# Mutations in a minibinder against collagen XX

The target is a fibronectin type-III domain of the human collagen alpha-1(XX) chain.

Target sequence: PPRALTLAAVTPRTVHLTWQPSAGATHYLVRCSPASPKGEEEEREVQVGRPEVLLDGLEPGRDYEVSVQSLRGPEGSEARGIRARTPTLAP

Starting binder sequence: MSEEMEEAYEELLKELLEEASPEERKKIKMVFEAMKDNPLMKSIVSIHLNMRRDMEAEASGSEANRIMMRREKRAYIRRVRRILLEMAH

Co-folded model of the target and the binder:
């Protein structure tokens, strides 16, 4: 699993995550979903080739569960998770 | 902001404007300047700078890696453009 998964920055609608590169990994799979869905909200998946990602399109003032999985061809590591809360909008 | 960060900031603006309509360019410039000290802009520029560094390091490396990096960068620039235009709303 990716190590040192870190919440580098959080804004009302975005999350910037970084992690330590995994030896041998070709890509990373990032999954993001609200921690408390309000209905038929779907999990989002993003593949990136670098050990960081900017997630956008988030809602202010919500908790999200984000996980990162290292990929090497068809093989994936166990995922590493982090919980992020977006701040509310400023008045 | 370091000299390297300022260069990355200016290069990012240039790339954001390359495929934008005249109306979009006005909006992008307005938001880009207004957000110069915003944490979101700092994250956006930092990622762009890291992509620049990775591409420079791979210049003499695998062609497959360079193609993948260019594709990922293009997708990233499009995503940032969308974010900025939505904020100009």
């Amino acid at each position: 699993p990716p190590r040192a998964l870190t919440l580098a920055a959080v804004t009302p609608r975005t999350v910037h995550l970084t992690w330590q590169p995994s030896a041998g990994a070709t890509h990373y799979l990032v999954r993001c979903s609200p921690a408390s869905p309000k209905g038929e909200e779907e999990e989002r998946e993003v593949q990136v080739g670098r050990p960081e990602v900017l997630l956008d399109g988030l809602e202010p003032g919500r908790d999200y569960e984000v996980s990162v999985q290292s990929l090497r061809g068809p093989e994936g590591s166990e995922a590493r998770g982090i919980r992020a809360r977006t701040p509310t909008l400023a008045p | 902001m370091s000299e390297e960060m300022e260069e990355a900031y200016e290069e990012l603006l240039k790339e954001l404007l390359e495929e934008a309509s005249p109306e979009e360019r006005k909006k992008i410039k307005m938001v880009f300047e207004a957000m110069k000290d915003n944490p979101l802009m700092k994250s956006i520029v930092s990622i762009h700078l890291n992509m620049r560094r990775d591409m420079e390091a791979e210049a003499s490396g695998s062609e497959a890696n360079r193609i993948m990096m260019r594709r990922e960068k293009r997708a990233y620039i499009r995503r940032v453009r969308r974010i900025l235009l939505e904020m100009a709303h």

All structures and binding changes described here are computational predictions, unconfirmed by experiment.

## Step 1: D54E

D54E outperforms the starting design in silico and becomes the reference, the design on which further mutations are made. In helix 3 of the binder, Asp54 forms a salt bridge with target Arg50. Glu54 keeps that bridge and also rests against the arginine. Its extra methylene group probably supplies the reach for closer packing while preserving the negative charge.

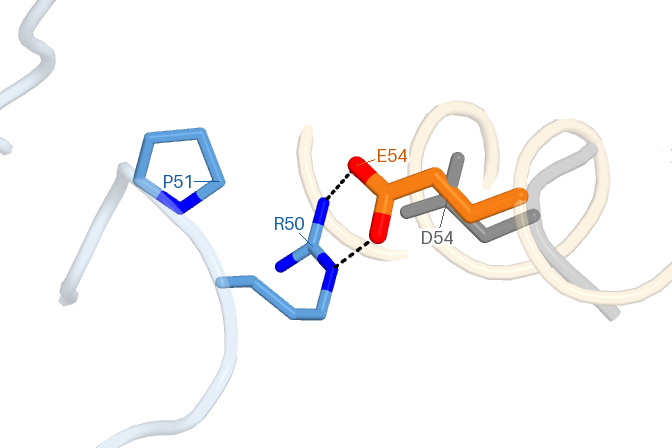
D54E near target Arg50 and Pro51, with the old side chain in gray, the new one in orange and target residues in blue. Dashes in these pictures mark polar contacts in a single prediction; the text follows the consensus of the predictions, so the two can differ.

## Step 2: Y76H

With Y76H, computed binding goes up sharply, and the mutation joins D54E in the reference. Neither tyrosine nor histidine makes a lasting target contact from this site in helix 4, but nearby binder Arg79 now settles against target Leu54 and Asp56. The benefit may therefore be indirect, with the smaller ring leaving the arginine room to approach the target.

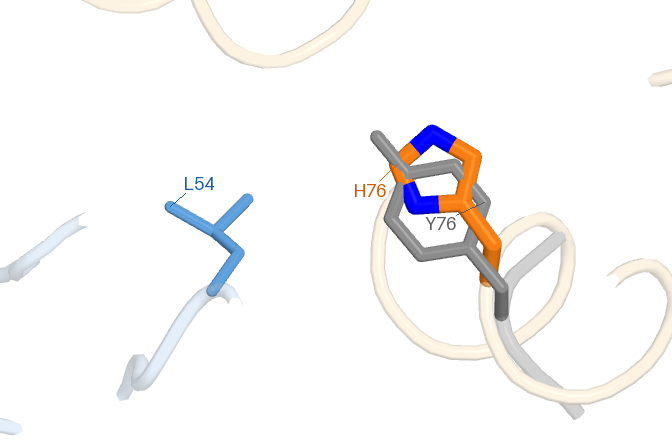
Y76H, shown with target Leu54.

## Step 3: E86D

E86D leaves computed binding essentially unchanged and is not carried forward. Neither Glu86 nor Asp86, near the end of the binder's helix 4, engages the target steadily. Shortening the side chain while keeping its charge appears to matter little here.

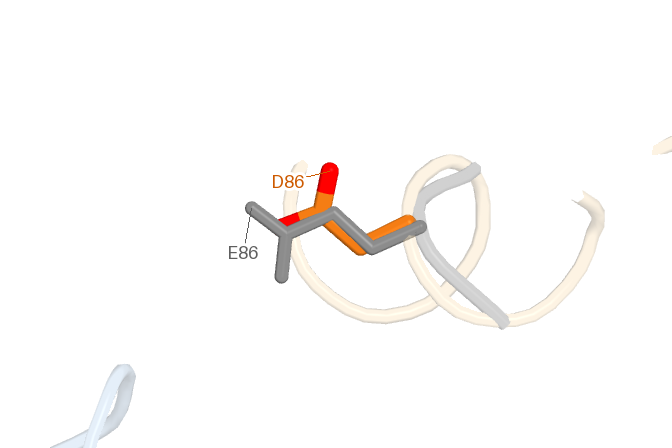
E86D, with no target residue close enough to be drawn.

## Step 4: N50D

N50D underperforms the reference by a wide margin in silico. Binder Asn50, in helix 3, hydrogen-bonds to target Glu52, whereas the aspartate variant cannot be placed reliably on the target. An amide can donate a hydrogen bond to a carboxylate. Aspartate, although nearly the same size, normally cannot, and its charge would be expected to repel the glutamate.

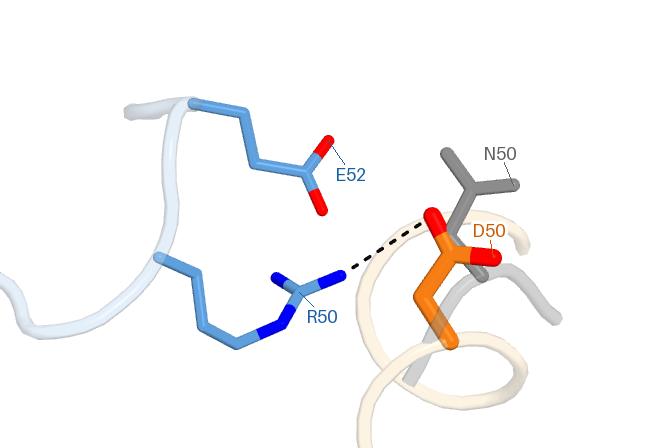
N50D beside target Arg50 and Glu52.

## Step 5: E72Q

Computed binding goes down steeply with E72Q. From helix 4, binder Glu72 lies against target Val48, Gly49 and Arg50 and hydrogen-bonds to the glycine's backbone. The glutamine variant yields no dependable model of the complex. Because the two side chains are similar in shape, the loss suggests that the negative charge matters, perhaps by making a stronger hydrogen-bond acceptor beside a positively charged loop.

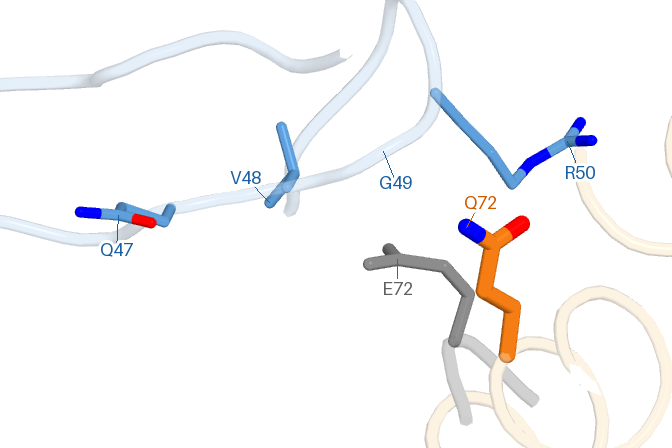
E72Q with target Gln47, Val48, Gly49 and Arg50.

## Step 6: I47L

The I47L variant falls far below the reference in silico. Binder Ile47, in helix 3, nestles against His16, Glu52 and Leu54 on the target's strands; with leucine, the binding arrangement becomes uncertain. Leucine is just as large and similarly hydrophobic, but branches one carbon farther from the backbone, so this site seems sensitive to side-chain shape.

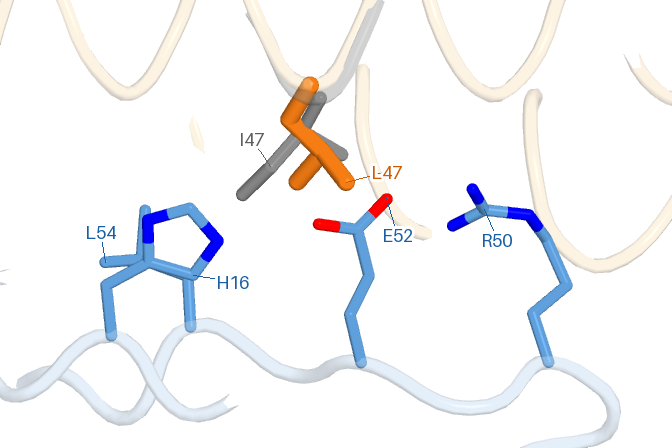
I47L overlaid on the reference pose, with target His16, Arg50, Glu52 and Leu54.

## Step 7: M68H

M68H underperforms in silico, so methionine stays. Binder Met68, in helix 4, touches target Gly49, while His68 has no persistent contact with the target. Glycine leaves the loop backbone exposed, and a flexible methionine may fit against it more easily than a shorter, rigid, more polar ring.

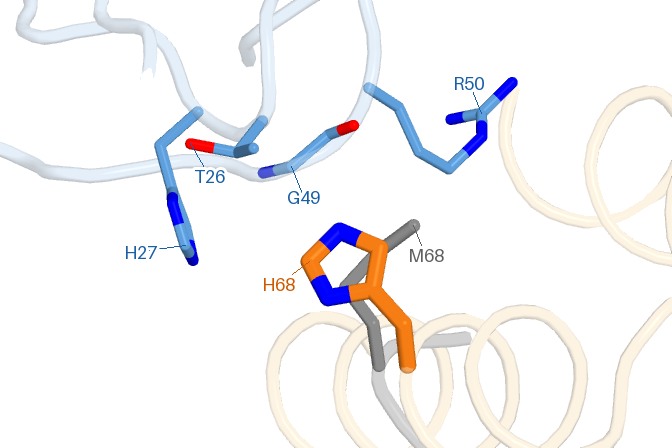
M68H near target Thr26, His27, Gly49 and Arg50.

## Step 8: R79N

R79N causes a large drop in computed binding. Binder Arg79, in helix 4, lies across target Leu54 and Asp56, hydrogen-bonding to the backbone of the former and forming a salt bridge with the latter. Asn79 only grazes these residues, presumably lacking both the length and the charge required. Binder Glu86 also ends up close to target Asp56, which may add repulsion.

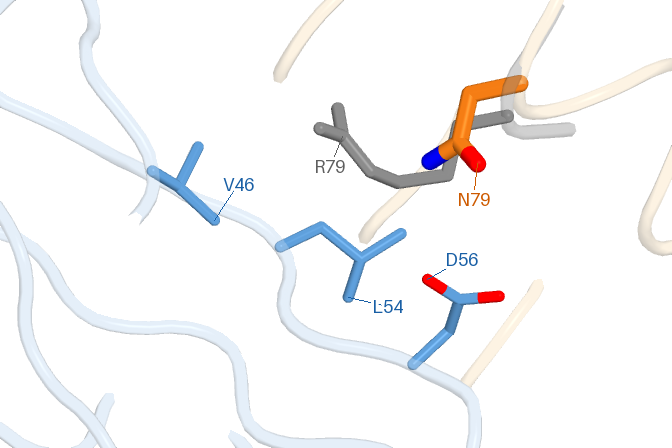
R79N with target Val46, Leu54 and Asp56.

## Step 9: E54K

Computed binding goes down with E54K, and the reference keeps its glutamate. Binder Lys54 still touches target Arg50, but the salt bridge is gone, and binder Glu72 loses its packing against the same arginine. Replacing an attractive pair with neighbouring positive charges is a plausible cause of the decline.

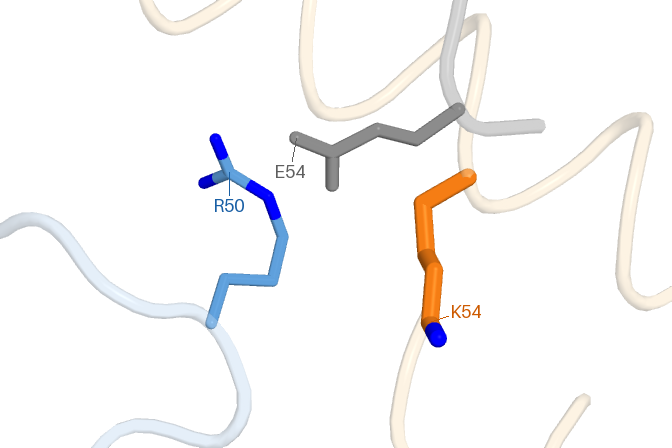
E54K beside target Arg50.

## Step 10: I83K

In silico, I83K underperforms severely. Binder Ile83, in helix 4, sits against target Asp56, and the lysine variant has no well-defined placement on the target. Lysine could in principle pair with that aspartate, but a nearby opposite charge does not guarantee a gain. The compact, nonpolar bulk of isoleucine is probably more useful here.

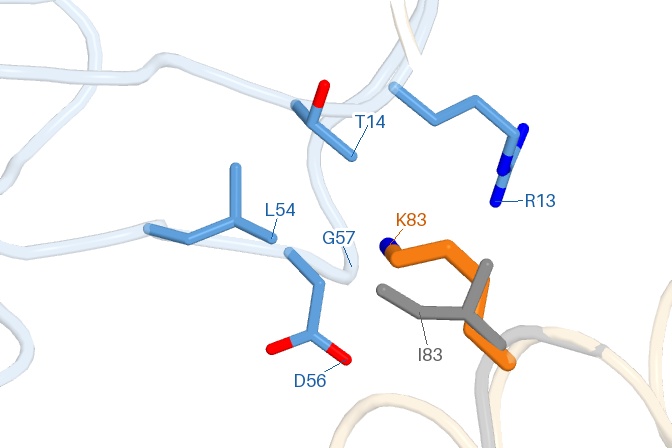
I83K overlaid on the reference pose, with target Arg13, Thr14, Leu54, Asp56 and Gly57.

## Step 11: M68Y

M68Y sends computed binding far down. Like methionine, binder Tyr68 contacts target Gly49, and it additionally reaches target His27, so the contacts alone do not explain the loss. Taken with M68H, the result may mean that this position suits a flexible chain better than a ring.

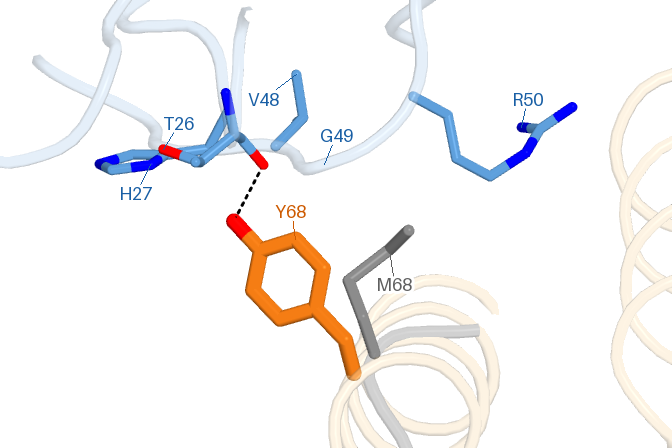
M68Y among target Thr26, His27, Val48, Gly49 and Arg50.

## Step 12: E54Y

The E54Y variant underperforms the reference in silico. Binder Tyr54 stays against target Arg50 but cannot form the salt bridge. That arginine gains contact with binder Met69 and loses its packing with binder Glu72. Aspartate, lysine and tyrosine all fare worse than glutamate at this position, which suggests that it needs negative charge and reach together.

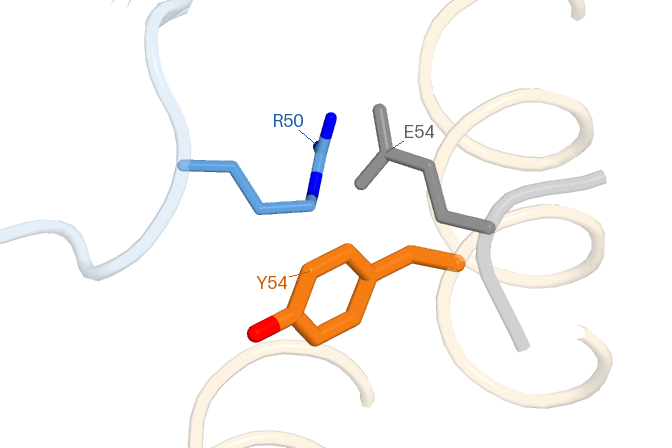
E54Y next to target Arg50.

## Step 13: I47K

With I47K, computed binding drops steeply. The fit of binder Ile47 against target His16, Glu52 and Leu54 gives way to a complex that cannot be modelled with confidence. Any attraction between lysine and target Glu52 is probably outweighed by lost packing and the cost of partly burying a charge.

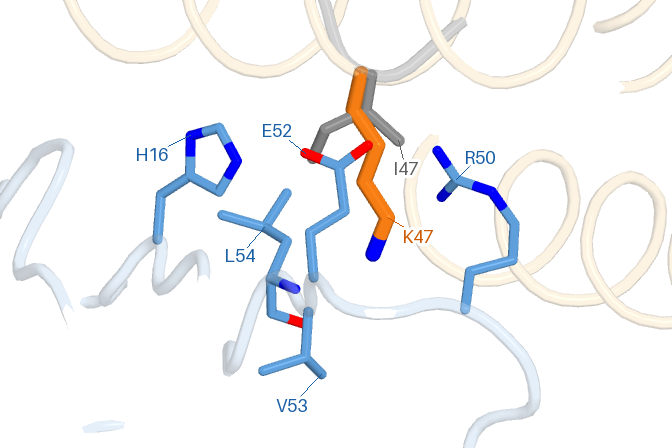
I47K overlaid on the reference pose, with target His16, Arg50, Glu52, Val53 and Leu54.

## Step 14: Y9R

Y9R outperforms the reference in silico and is carried forward with D54E+Y76H. Position 9 lies in the binder's helix 1, where neither tyrosine nor arginine holds a target contact, so the interface offers no direct explanation. An effect on the binder's own fold or overall charge is possible.

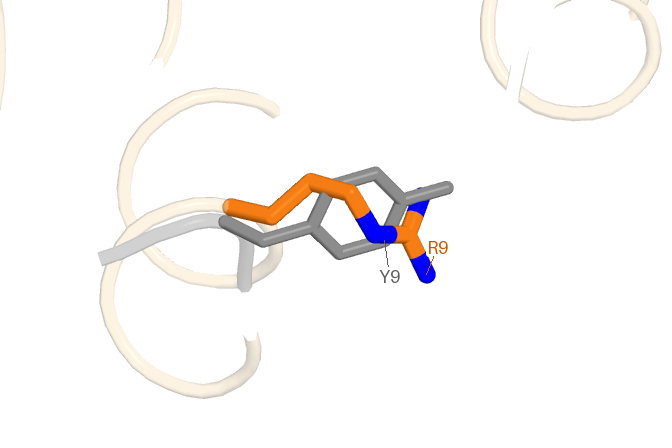
Y9R, with no target residue near enough to appear.

## Step 15: I47K

Made on the reference that now carries Y9R, I47K again underperforms heavily in silico. Binder Ile47 still meets target His16, Glu52 and Leu54 in this background, and the lysine variant again has no reliable bound arrangement. The change in helix 1 does not appear to relax the requirements at position 47.

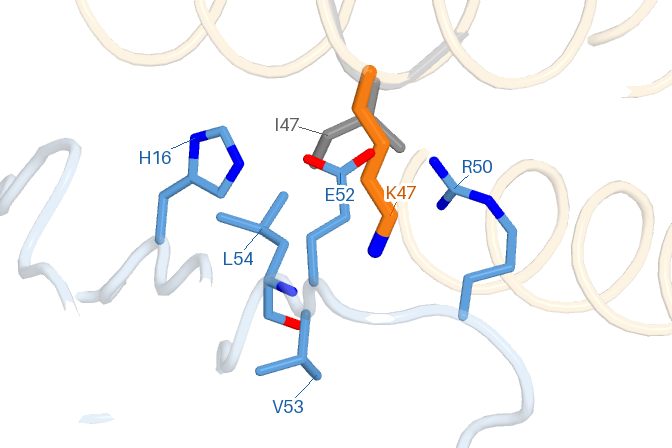
I47K superimposed on the reference pose, alongside target His16, Arg50, Glu52, Val53 and Leu54.

## Step 16: I47Q

Computed binding goes down greatly with I47Q, and isoleucine is retained. Where binder Ile47 fits against target His16, Glu52 and Leu54, glutamine leaves the binder's placement unresolved. Since glutamine is neutral and leucine is nonpolar, charge alone cannot account for the losses at this position. The likelier common cause is that every replacement lacks the beta-branched hydrophobic shape of isoleucine.

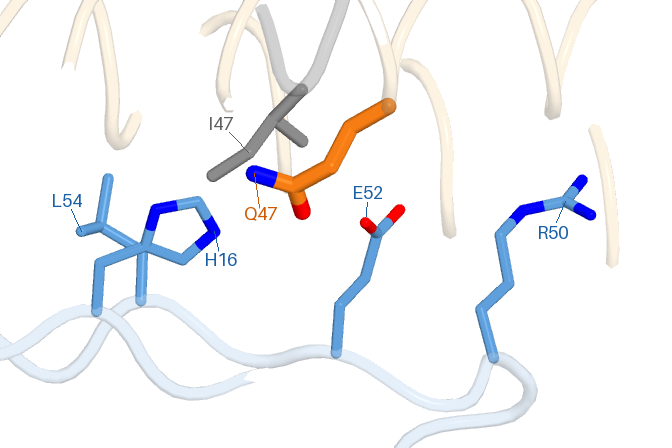
I47Q with target His16, Arg50, Glu52 and Leu54.

## Y9R+D54E+Y76H and what the target favors

The best design overall is Y9R+D54E+Y76H, which far outperforms the starting design in silico and has a confidently predicted interface.

Final binder sequence: MSEEMEEAREELLKELLEEASPEERKKIKMVFEAMKDNPLMKSIVSIHLNMRREMEAEASGSEANRIMMRREKRAHIRRVRRILLEMAH

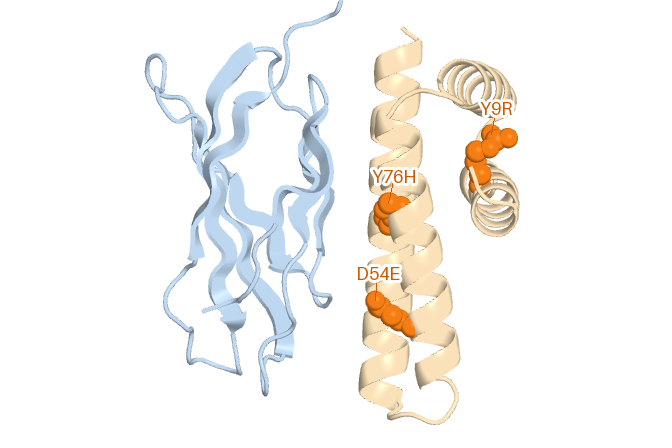
The whole final complex, with the target in pale blue, the binder in pale orange and the side chains of Y9R+D54E+Y76H as orange spheres.

The predictions favor a binder that presents helices 3 and 4 to the target's strands and adjoining loops. On helix 3, they favor isoleucine at position 47, against target His16, Glu52 and Leu54, and a neutral hydrogen-bond donor, Asn50, facing target Glu52. Binder Leu40 covers target Thr14 and Leu54, binder Ser43 hydrogen-bonds to target His16, and binder Met51 touches target Arg50, although no step tests these positions.

Around this centre, the preferred charges complement those of the target. Its Gly49 and Arg50 loop is best met by the binder's acidic Glu54 and Glu72, with flexible Met68 alongside. Target Asp56 is best met by the long, basic Arg79 and nonpolar Ile83 of the binder, with a further, untested salt bridge from binder Arg82. Away from direct contact, binder His76 and Arg9 are each favored over tyrosine, for less certain reasons.

On the binder, the predictions argue against leucine, lysine or glutamine at position 47, an acid at 50, loss of the negative charge at 54 or 72, a ring at 68, a short neutral side chain at 79 and lysine at 83. Even conservative mutations can be very costly to computed binding when they alter the branching, charge or hydrogen-bond donor that a contact appears to rely on.